Substitutions in a nanobody against a YjgF-family protein

The target was a putative translation initiation inhibitor of the YjgF family from Congregibacter, possibly a single domain of it: MYLKLFVFMTLACISLVSQSEELKPEYFSLRPEVEKAYGYIHAVKIGNDVKISGAVSMNDDGSPTAVGDIEQQMINVYADLQKVLEHYELGFSNVIVENVFTTDMAAFLEVSGDYRNKIYKGEFPTGSWLEVKGLALPEFMIEIELEAYSPH

The starting binder was a 126-residue nanobody: QVQLVESGGGLVQPGGSLRLSCAASGSTSPHDPKGWYRQAPGKQRELVAHIYVLGGTDYADSVKGRFTISRDNAKNTVYLQMNSLKPEDTAVYYCNERNPPPGPPSAGLGGAEESWGQGTQVTVSS

Modelled complex:
Amino acid sequence: MYLKLFVFMTLACISLVSQSEELKPEYFSLRPEVEKAYGYIHAVKIGNDVKISGAVSMNDDGSPTAVGDIEQQMINVYADLQKVLEHYELGFSNVIVENVFTTDMAAFLEVSGDYRNKIYKGEFPTGSWLEVKGLALPEFMIEIELEAYSPH
Amino acid sequence: QVQLVESGGGLVQPGGSLRLSCAASGSTSPHDPKGWYRQAPGKQRELVAHIYVLGGTDYADSVKGRFTISRDNAKNTVYLQMNSLKPEDTAVYYCNERNPPPGPPSAGLGGAEESWGQGTQVTVSS
Repeated sequence: MYLKLFVFMTLACISLVSQSEELKPEYFSLRPEVEKAYGYIHAVKIGNDVKISGAVSMNDDGSPTAVGDIEQQMINVYADLQKVLEHYELGFSNVIVENVFTTDMAAFLEVSGDYRNKIYKGEFPTGSWLEVKGLALPEFMIEIELEAYSPH
Repeated sequence: QVQLVESGGGLVQPGGSLRLSCAASGSTSPHDPKGWYRQAPGKQRELVAHIYVLGGTDYADSVKGRFTISRDNAKNTVYLQMNSLKPEDTAVYYCNERNPPPGPPSAGLGGAEESWGQGTQVTVSS
């Protein structure tokens, strides 16, 4: 009687432990060929967490766009990030961290306020803004990386 | 370390053509962006053309329609085809390679590293 109860309790515990599922990463490439060439992927979702690599203003072939125009580069960067968020059925309201890397902080501060307020509607994420010596190519003036939370 | 060796320069008459080559060796990737710059005596080095990771190109306005950048990834070599040459194209032409760190665009060392060749002279004169 105790042996059968012990085995049943052991099997029930094993079943409960085995229902503690492994979270499976859901990867997404915005530009698969560029990302493969440089050895990264644009995003991953693991459970409720979405990690998003920094976006820069570029064509699908990896060439820079809006060269010398930080405002247009910023707009292009946010457009790419929107595509990544939409892939996971999210929006900027789900963003919890935003890190900005720019080669010209003064120019970024001048152009970003109204645009970011439109994007976040006054509910800003956490994050850091850093002036950097450069990005992967000299033509890139701004890069923005995000972390998002998926409630489902 | 990257080594870049240019060749194909020379003396040519106005309206003529030249093809420059730049062979890359060392710690380089055939996919790394490459470019051509030029410097005339007493002037600053200026961009001529770039070629990017998937073959996208960019040209200085002064050479658009006359010059074509291309590459052969198997030989890790970049070319500049120069047609309809003008005296104002006279310069030392330098090959450039941008060596971004692996990873996303923000990865690494606070900027792309660049490598330069020693240059090849192009002289366009009647």

The site was mostly loops. On the target, helical E33, V34, A37 and Y38 were joined by Y40, the stretch from V56 to P64, a loop from G134 to F140, and E143 on a strand. The binder's CDR1 touched L137, its CDR2 reached from the helix to P64 and E139, and its proline-rich CDR3 lay along Y38, Y40 and A136. Binder numbering is sequential and follows no antibody scheme. All structures and binding outcomes here were predicted by computation, and none was measured.

1. L54M/R98P/A112S ranked lower than the starting design and gave no reliable pose. Binder L54 had rested against target E33, V34 and D61, while binder R98 had paired with target E139. Binder A112 had only grazed the surface. Proline removes the charge and constrains the backbone, making R98P a plausible cause, though the substitutions were not separated.

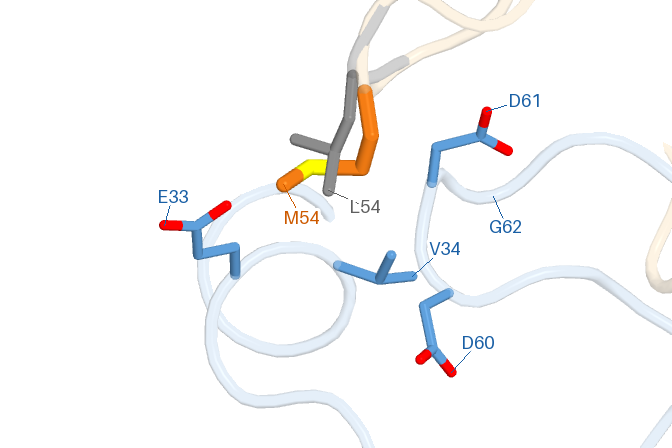
L54M overlaid on the earlier pose near target E33, V34 and D61, with the old side chain gray, the new one orange and target residues blue. Throughout, dashed lines are the polar contacts of just the one model drawn; the text follows the consensus of the predictions, so the two can differ.

2. H50Y/Y52I also ranked lower, with no dependable placement. In CDR2, Y52 had lain against target S63, P64 and L137 and hydrogen-bonded to target E139, which binder H50 only brushed. Isoleucine lacks a broad aromatic face and may have covered that surface poorly, or the larger tyrosine at 50 may have crowded it.

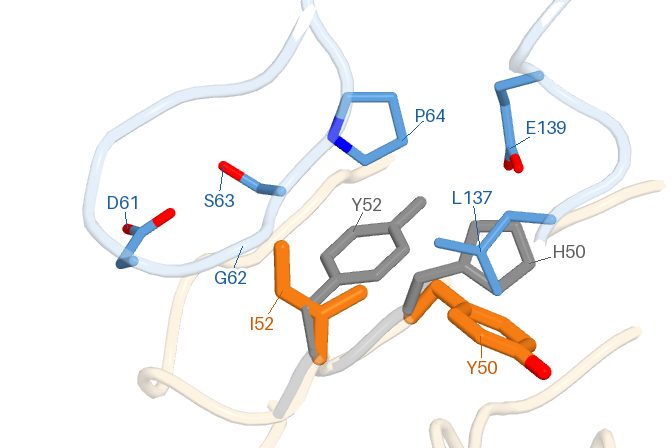
H50Y/Y52I overlaid on the earlier pose near target S63, P64, L137 and E139.

3. Y52W/V53I left the ranking about level and was not kept. Binder W52 preserved the packing on target S63, P64 and L137 without the hydrogen bond to E139. Binder I53 reached target A37 as well as Y38, while binder L54 lost its backbone hydrogen bond to target D61. A ring at 52 may therefore have mattered more than a hydroxyl.

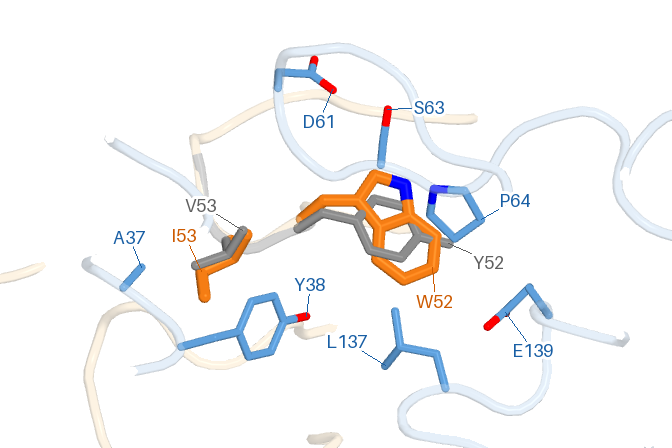
Y52W/V53I beside target A37, Y38, P64, L137 and E139.

4. With L54I/P105T/S106T, the design ranked lower and could not be placed confidently. In CDR3, P105 had sat against target Y40 and V56, and S106 had hydrogen-bonded to target E143. All the new side chains branch next to the backbone, which might have disturbed these contacts or those of binder L54 with the target helix.

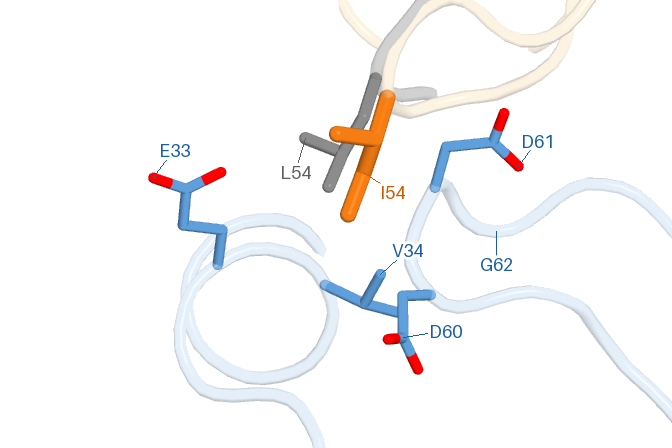
L54I overlaid on the earlier pose near target E33, V34 and D61.

5. R98Q alone ranked lower, again without a trustworthy pose. Binder R98 had packed against target L137 and P138 and formed a salt bridge with E139. Glutamine is shorter and neutral, so the result suggested that this design relied on arginine to supply a positive partner for E139.

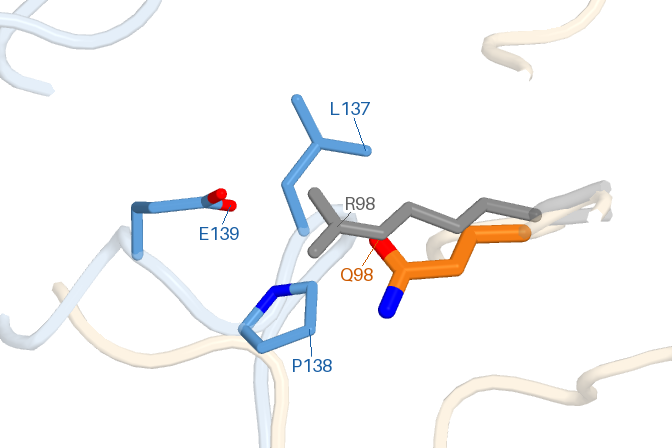
R98Q overlaid on the earlier pose near target L137, P138 and E139.

6. P33R/P105F ranked far higher and became the best design so far. In CDR1, P33 had touched just target L137, whereas R33 also reached P138 and took over the E139 salt bridge from binder R98. In CDR3, F105 kept proline's contacts with target Y40 and V56 and its backbone hydrogen bond to A136, and added packing on Y38, M58, A136 and F140. Binder H31 also settled against target Y38. Filling a hydrophobic pocket and repositioning the charge could both have helped.

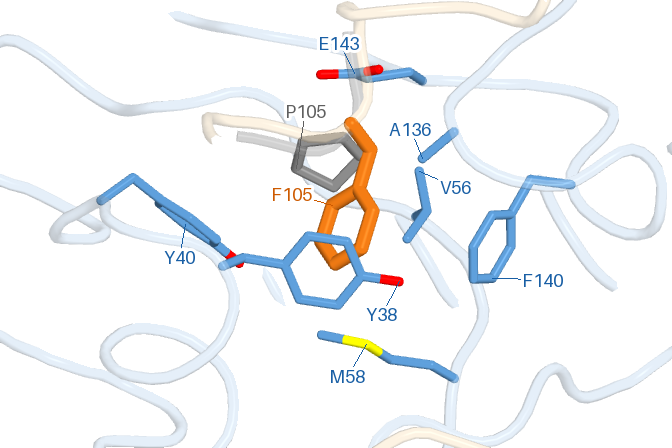
P105F among target Y38, Y40, V56, M58, A136 and F140.

7. R98Y ranked about the same as the best design so far and was set aside. Like arginine, the tyrosine lay on target L137 and P138, and it added a hydrogen bond to the A136 backbone. Target Y38 gained contact with binder P100 but lost it with V53. With binder R33 now pairing with target E139, a charge at 98 seemed dispensable.

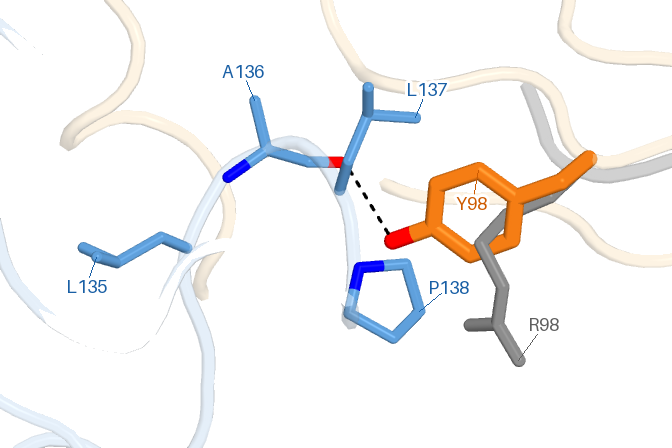
R98Y beside target A136, L137 and P138.

8. G56R/F105W/G108K ranked far lower, and its pose was uncertain. The binder's G56 had been at the edge of the interface near target D61 and S63, and its G108 near target G134 to A136. Long charged side chains may not have fitted where glycines had been, and tryptophan may have been too large for the pocket around binder F105.

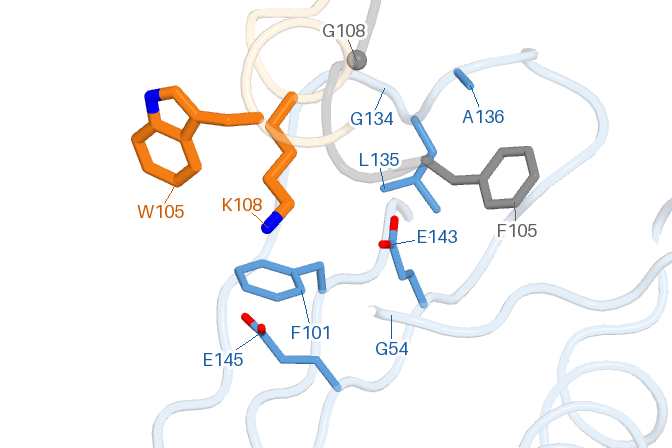
F105W and G108K overlaid on the earlier pose near target G54, L135, A136 and E143.

9. R33W/V53N likewise ranked far lower, with no convincing pose. Tryptophan could not reproduce the salt bridge from binder R33 to target E139. Asparagine put a polar amide where binder V53 had packed against target Y38 and G62. Either change could have contributed.

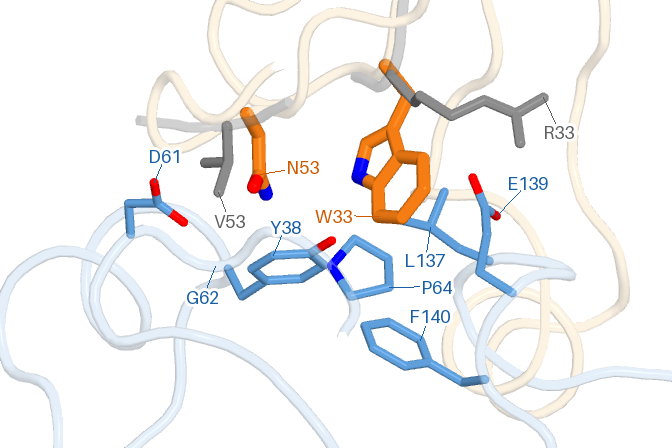
R33W/V53N overlaid on the earlier pose near target Y38, G62, L137 and E139.

10. R33V ranked lower. Binder V33 retained contact with target L137 but fell short of P138 and E139. Binder R98 resumed the salt bridge, yet binder H50 and Y52 lost their hydrogen bonds to E139, and V53 left target Y38. This single substitution supported a role for R33 itself, perhaps in organizing the polar contacts around E139, that R98 could not fully replace.

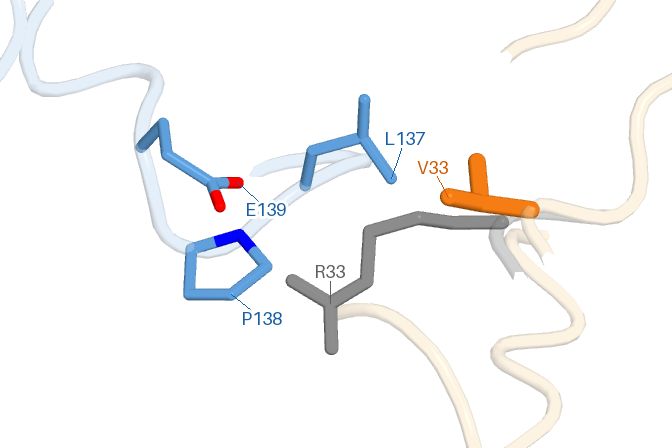
R33V beside target L137, P138 and E139.

11. The variant G56S/A107P/L109P ranked far lower and yielded no reliable pose. Binder A107 had made no persistent target contact, and G56 and L109 had only skimmed the surface, so lost contacts did not explain the drop. The added prolines may have bent CDR3 out of shape, or the CDR2 turn may have needed glycine.

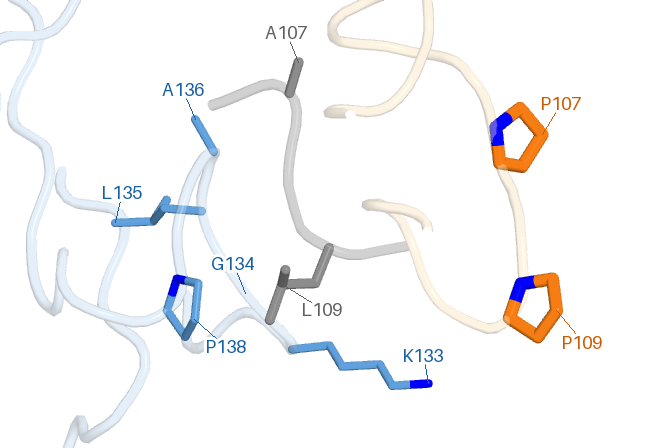
A107P and L109P overlaid on the earlier pose near target K133, G134, L135 and A136.

12. P102I/F105S ranked far lower too, and could not be positioned with confidence. Binder P102 had scarcely touched target Y38, though it may have stiffened CDR3. Small, polar serine at 105 would leave the hydrophobic pocket by target Y40, V56, M58 and F140 largely empty, which was the more obvious explanation but was not tested alone.

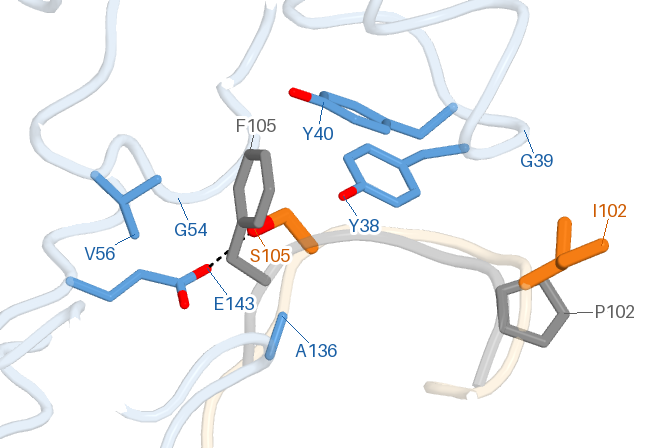
P102I/F105S overlaid on the earlier pose near target Y38, Y40, V56 and A136.

13. R98Y/N99K/P100V ranked higher and was carried forward as the best design so far. Binder Y98 stayed on target L137 and P138, and K99 made only glancing contact with A136. Where binder P100 had packed on target A136, V100 lay against Y38 and L137, a nonpolar setting suited to valine. In CDR2, V53 lost contact with target G62, and L54 its backbone hydrogen bond to D61. Since R98Y alone had made little difference, the gain probably involved position 99, position 100 or the combination.

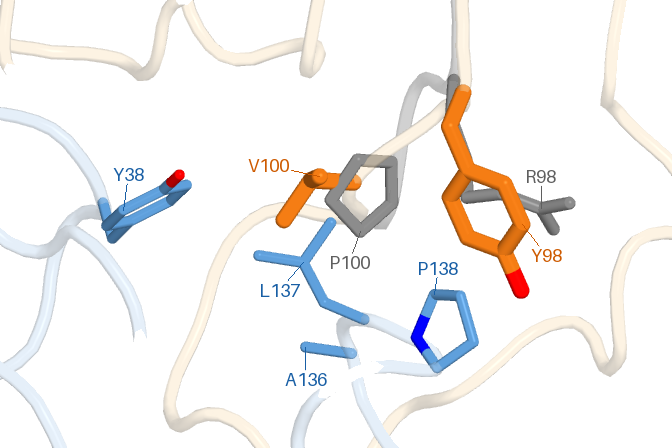
R98Y and P100V beside target Y38, A136, L137 and P138.

14. H31F/Y98R/V100P ranked far lower. In CDR1, H31 had hydrogen-bonded to the backbone of target A37 and, through its own backbone, to Y38, whereas F31 only packed on A37. The restored binder R98 and P100 both lacked the contact with target L137 that Y98 and V100 had made. Losing polar anchoring at the helix and coverage of L137 may each have been costly.

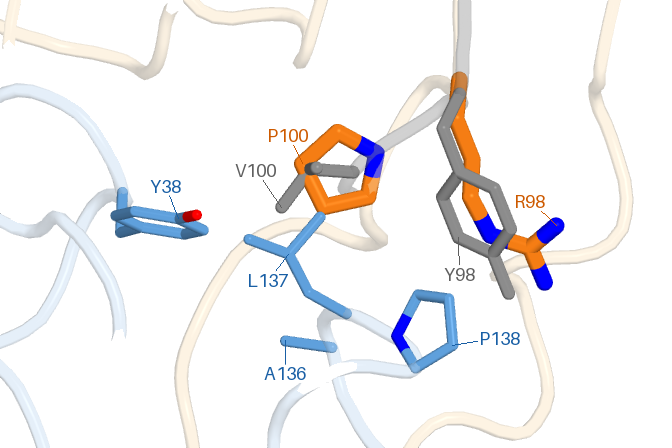
Y98R and V100P beside target Y38, A136, L137 and P138.

15. For Y52P/V53H/P104I, the ranking was far lower and the pose unreliable. Proline at binder position 52 removed the aromatic ring from target S63, P64 and L137 and could have distorted CDR2. The other substitutions replaced binder V53, which had packed on target Y38, and P104, which had packed on target Y40. Their separate effects remained unknown.

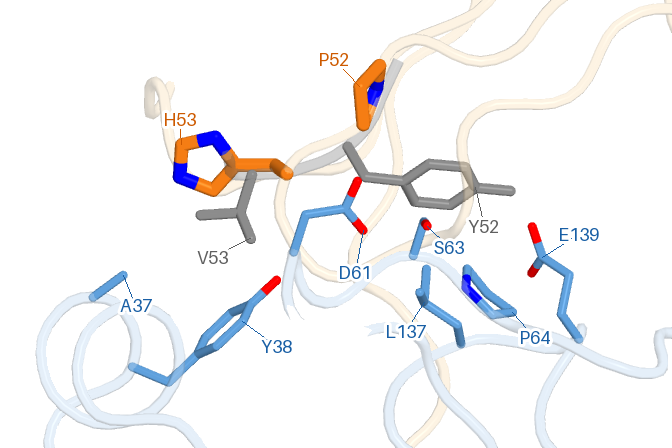
Y52P and V53H overlaid on the earlier pose near target Y38, S63, P64, L137 and E139.

16. R33W/H50N/P104A ranked far lower, with no credible placement. It removed the salt bridge from binder R33 to target E139, altered binder H50, which had hydrogen-bonded to the same glutamate, and shrank the side chain facing target Y40. The result fitted a preference for arginine at 33, although R33W was never tried by itself.

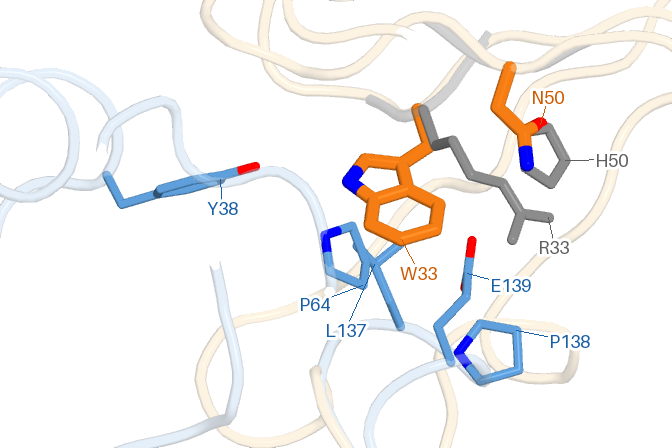
R33W and H50N overlaid on the earlier pose near target L137, P138 and E139.

17. Y98M ranked higher and was kept. Binder M98 packed on target L137 and P138 as tyrosine had, while binder H50 lost its hydrogen bond to target E139. The contacts did not account for the gain, though flexible, nonpolar methionine may have fitted the leucine and proline surface more closely.

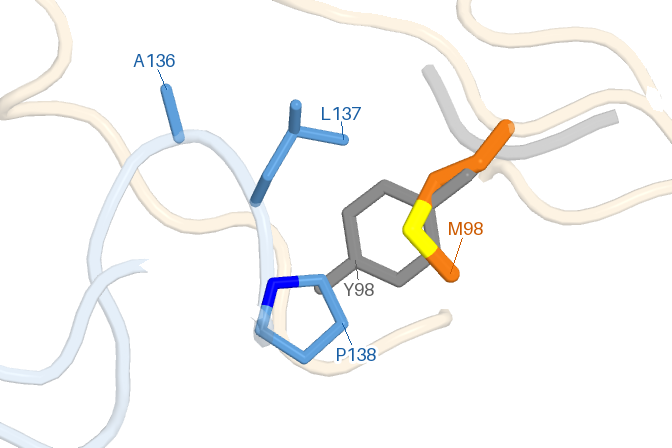
Y98M beside target A136, L137 and P138.

The best design overall carried P33R/R98M/N99K/P100V/P105F, ranked far higher than the start, and had a confidently predicted interface: QVQLVESGGGLVQPGGSLRLSCAASGSTSPHDRKGWYRQAPGKQRELVAHIYVLGGTDYADSVKGRFTISRDNAKNTVYLQMNSLKPEDTAVYYCNEMKVPPGPFSAGLGGAEESWGQGTQVTVSS

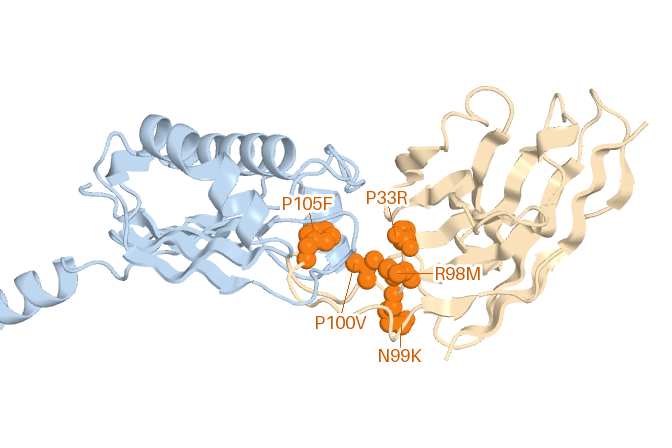
The whole final complex, with the target pale blue, the binder pale orange and side chains that differ from the start as orange spheres.

For this target, the predictions favored a binder that filled a hydrophobic pocket and paired with a nearby acid. Phenylalanine at binder position 105 occupied the pocket lined by target V34, Y38, Y40, V56, M58, A136 and F140, and arginine at 33 paired with target E139. With that charge in place, methionine at 98 and valine at 100 were favored for covering target L137, P138 and Y38. Binder position 52 appeared to need an aromatic ring against target S63, P64 and L137, with nonpolar residues at 53 and 54 facing the helix. Binder H31 supplied hydrogen bonds at target A37 and Y38, P104 packed on Y40, and the backbones of G103, F105 and S106 bonded to target Y38, A136 and E143, respectively.

The predictions argued against leaving target E139 without a positive partner or replacing binder R33 with a hydrophobic residue. Variants with serine or tryptophan at 105, no ring at 52, substitutions at G56 or P104, or new prolines in the loops also ranked lower. Those changes all came in combinations, so they are grounds for caution rather than separately established rules.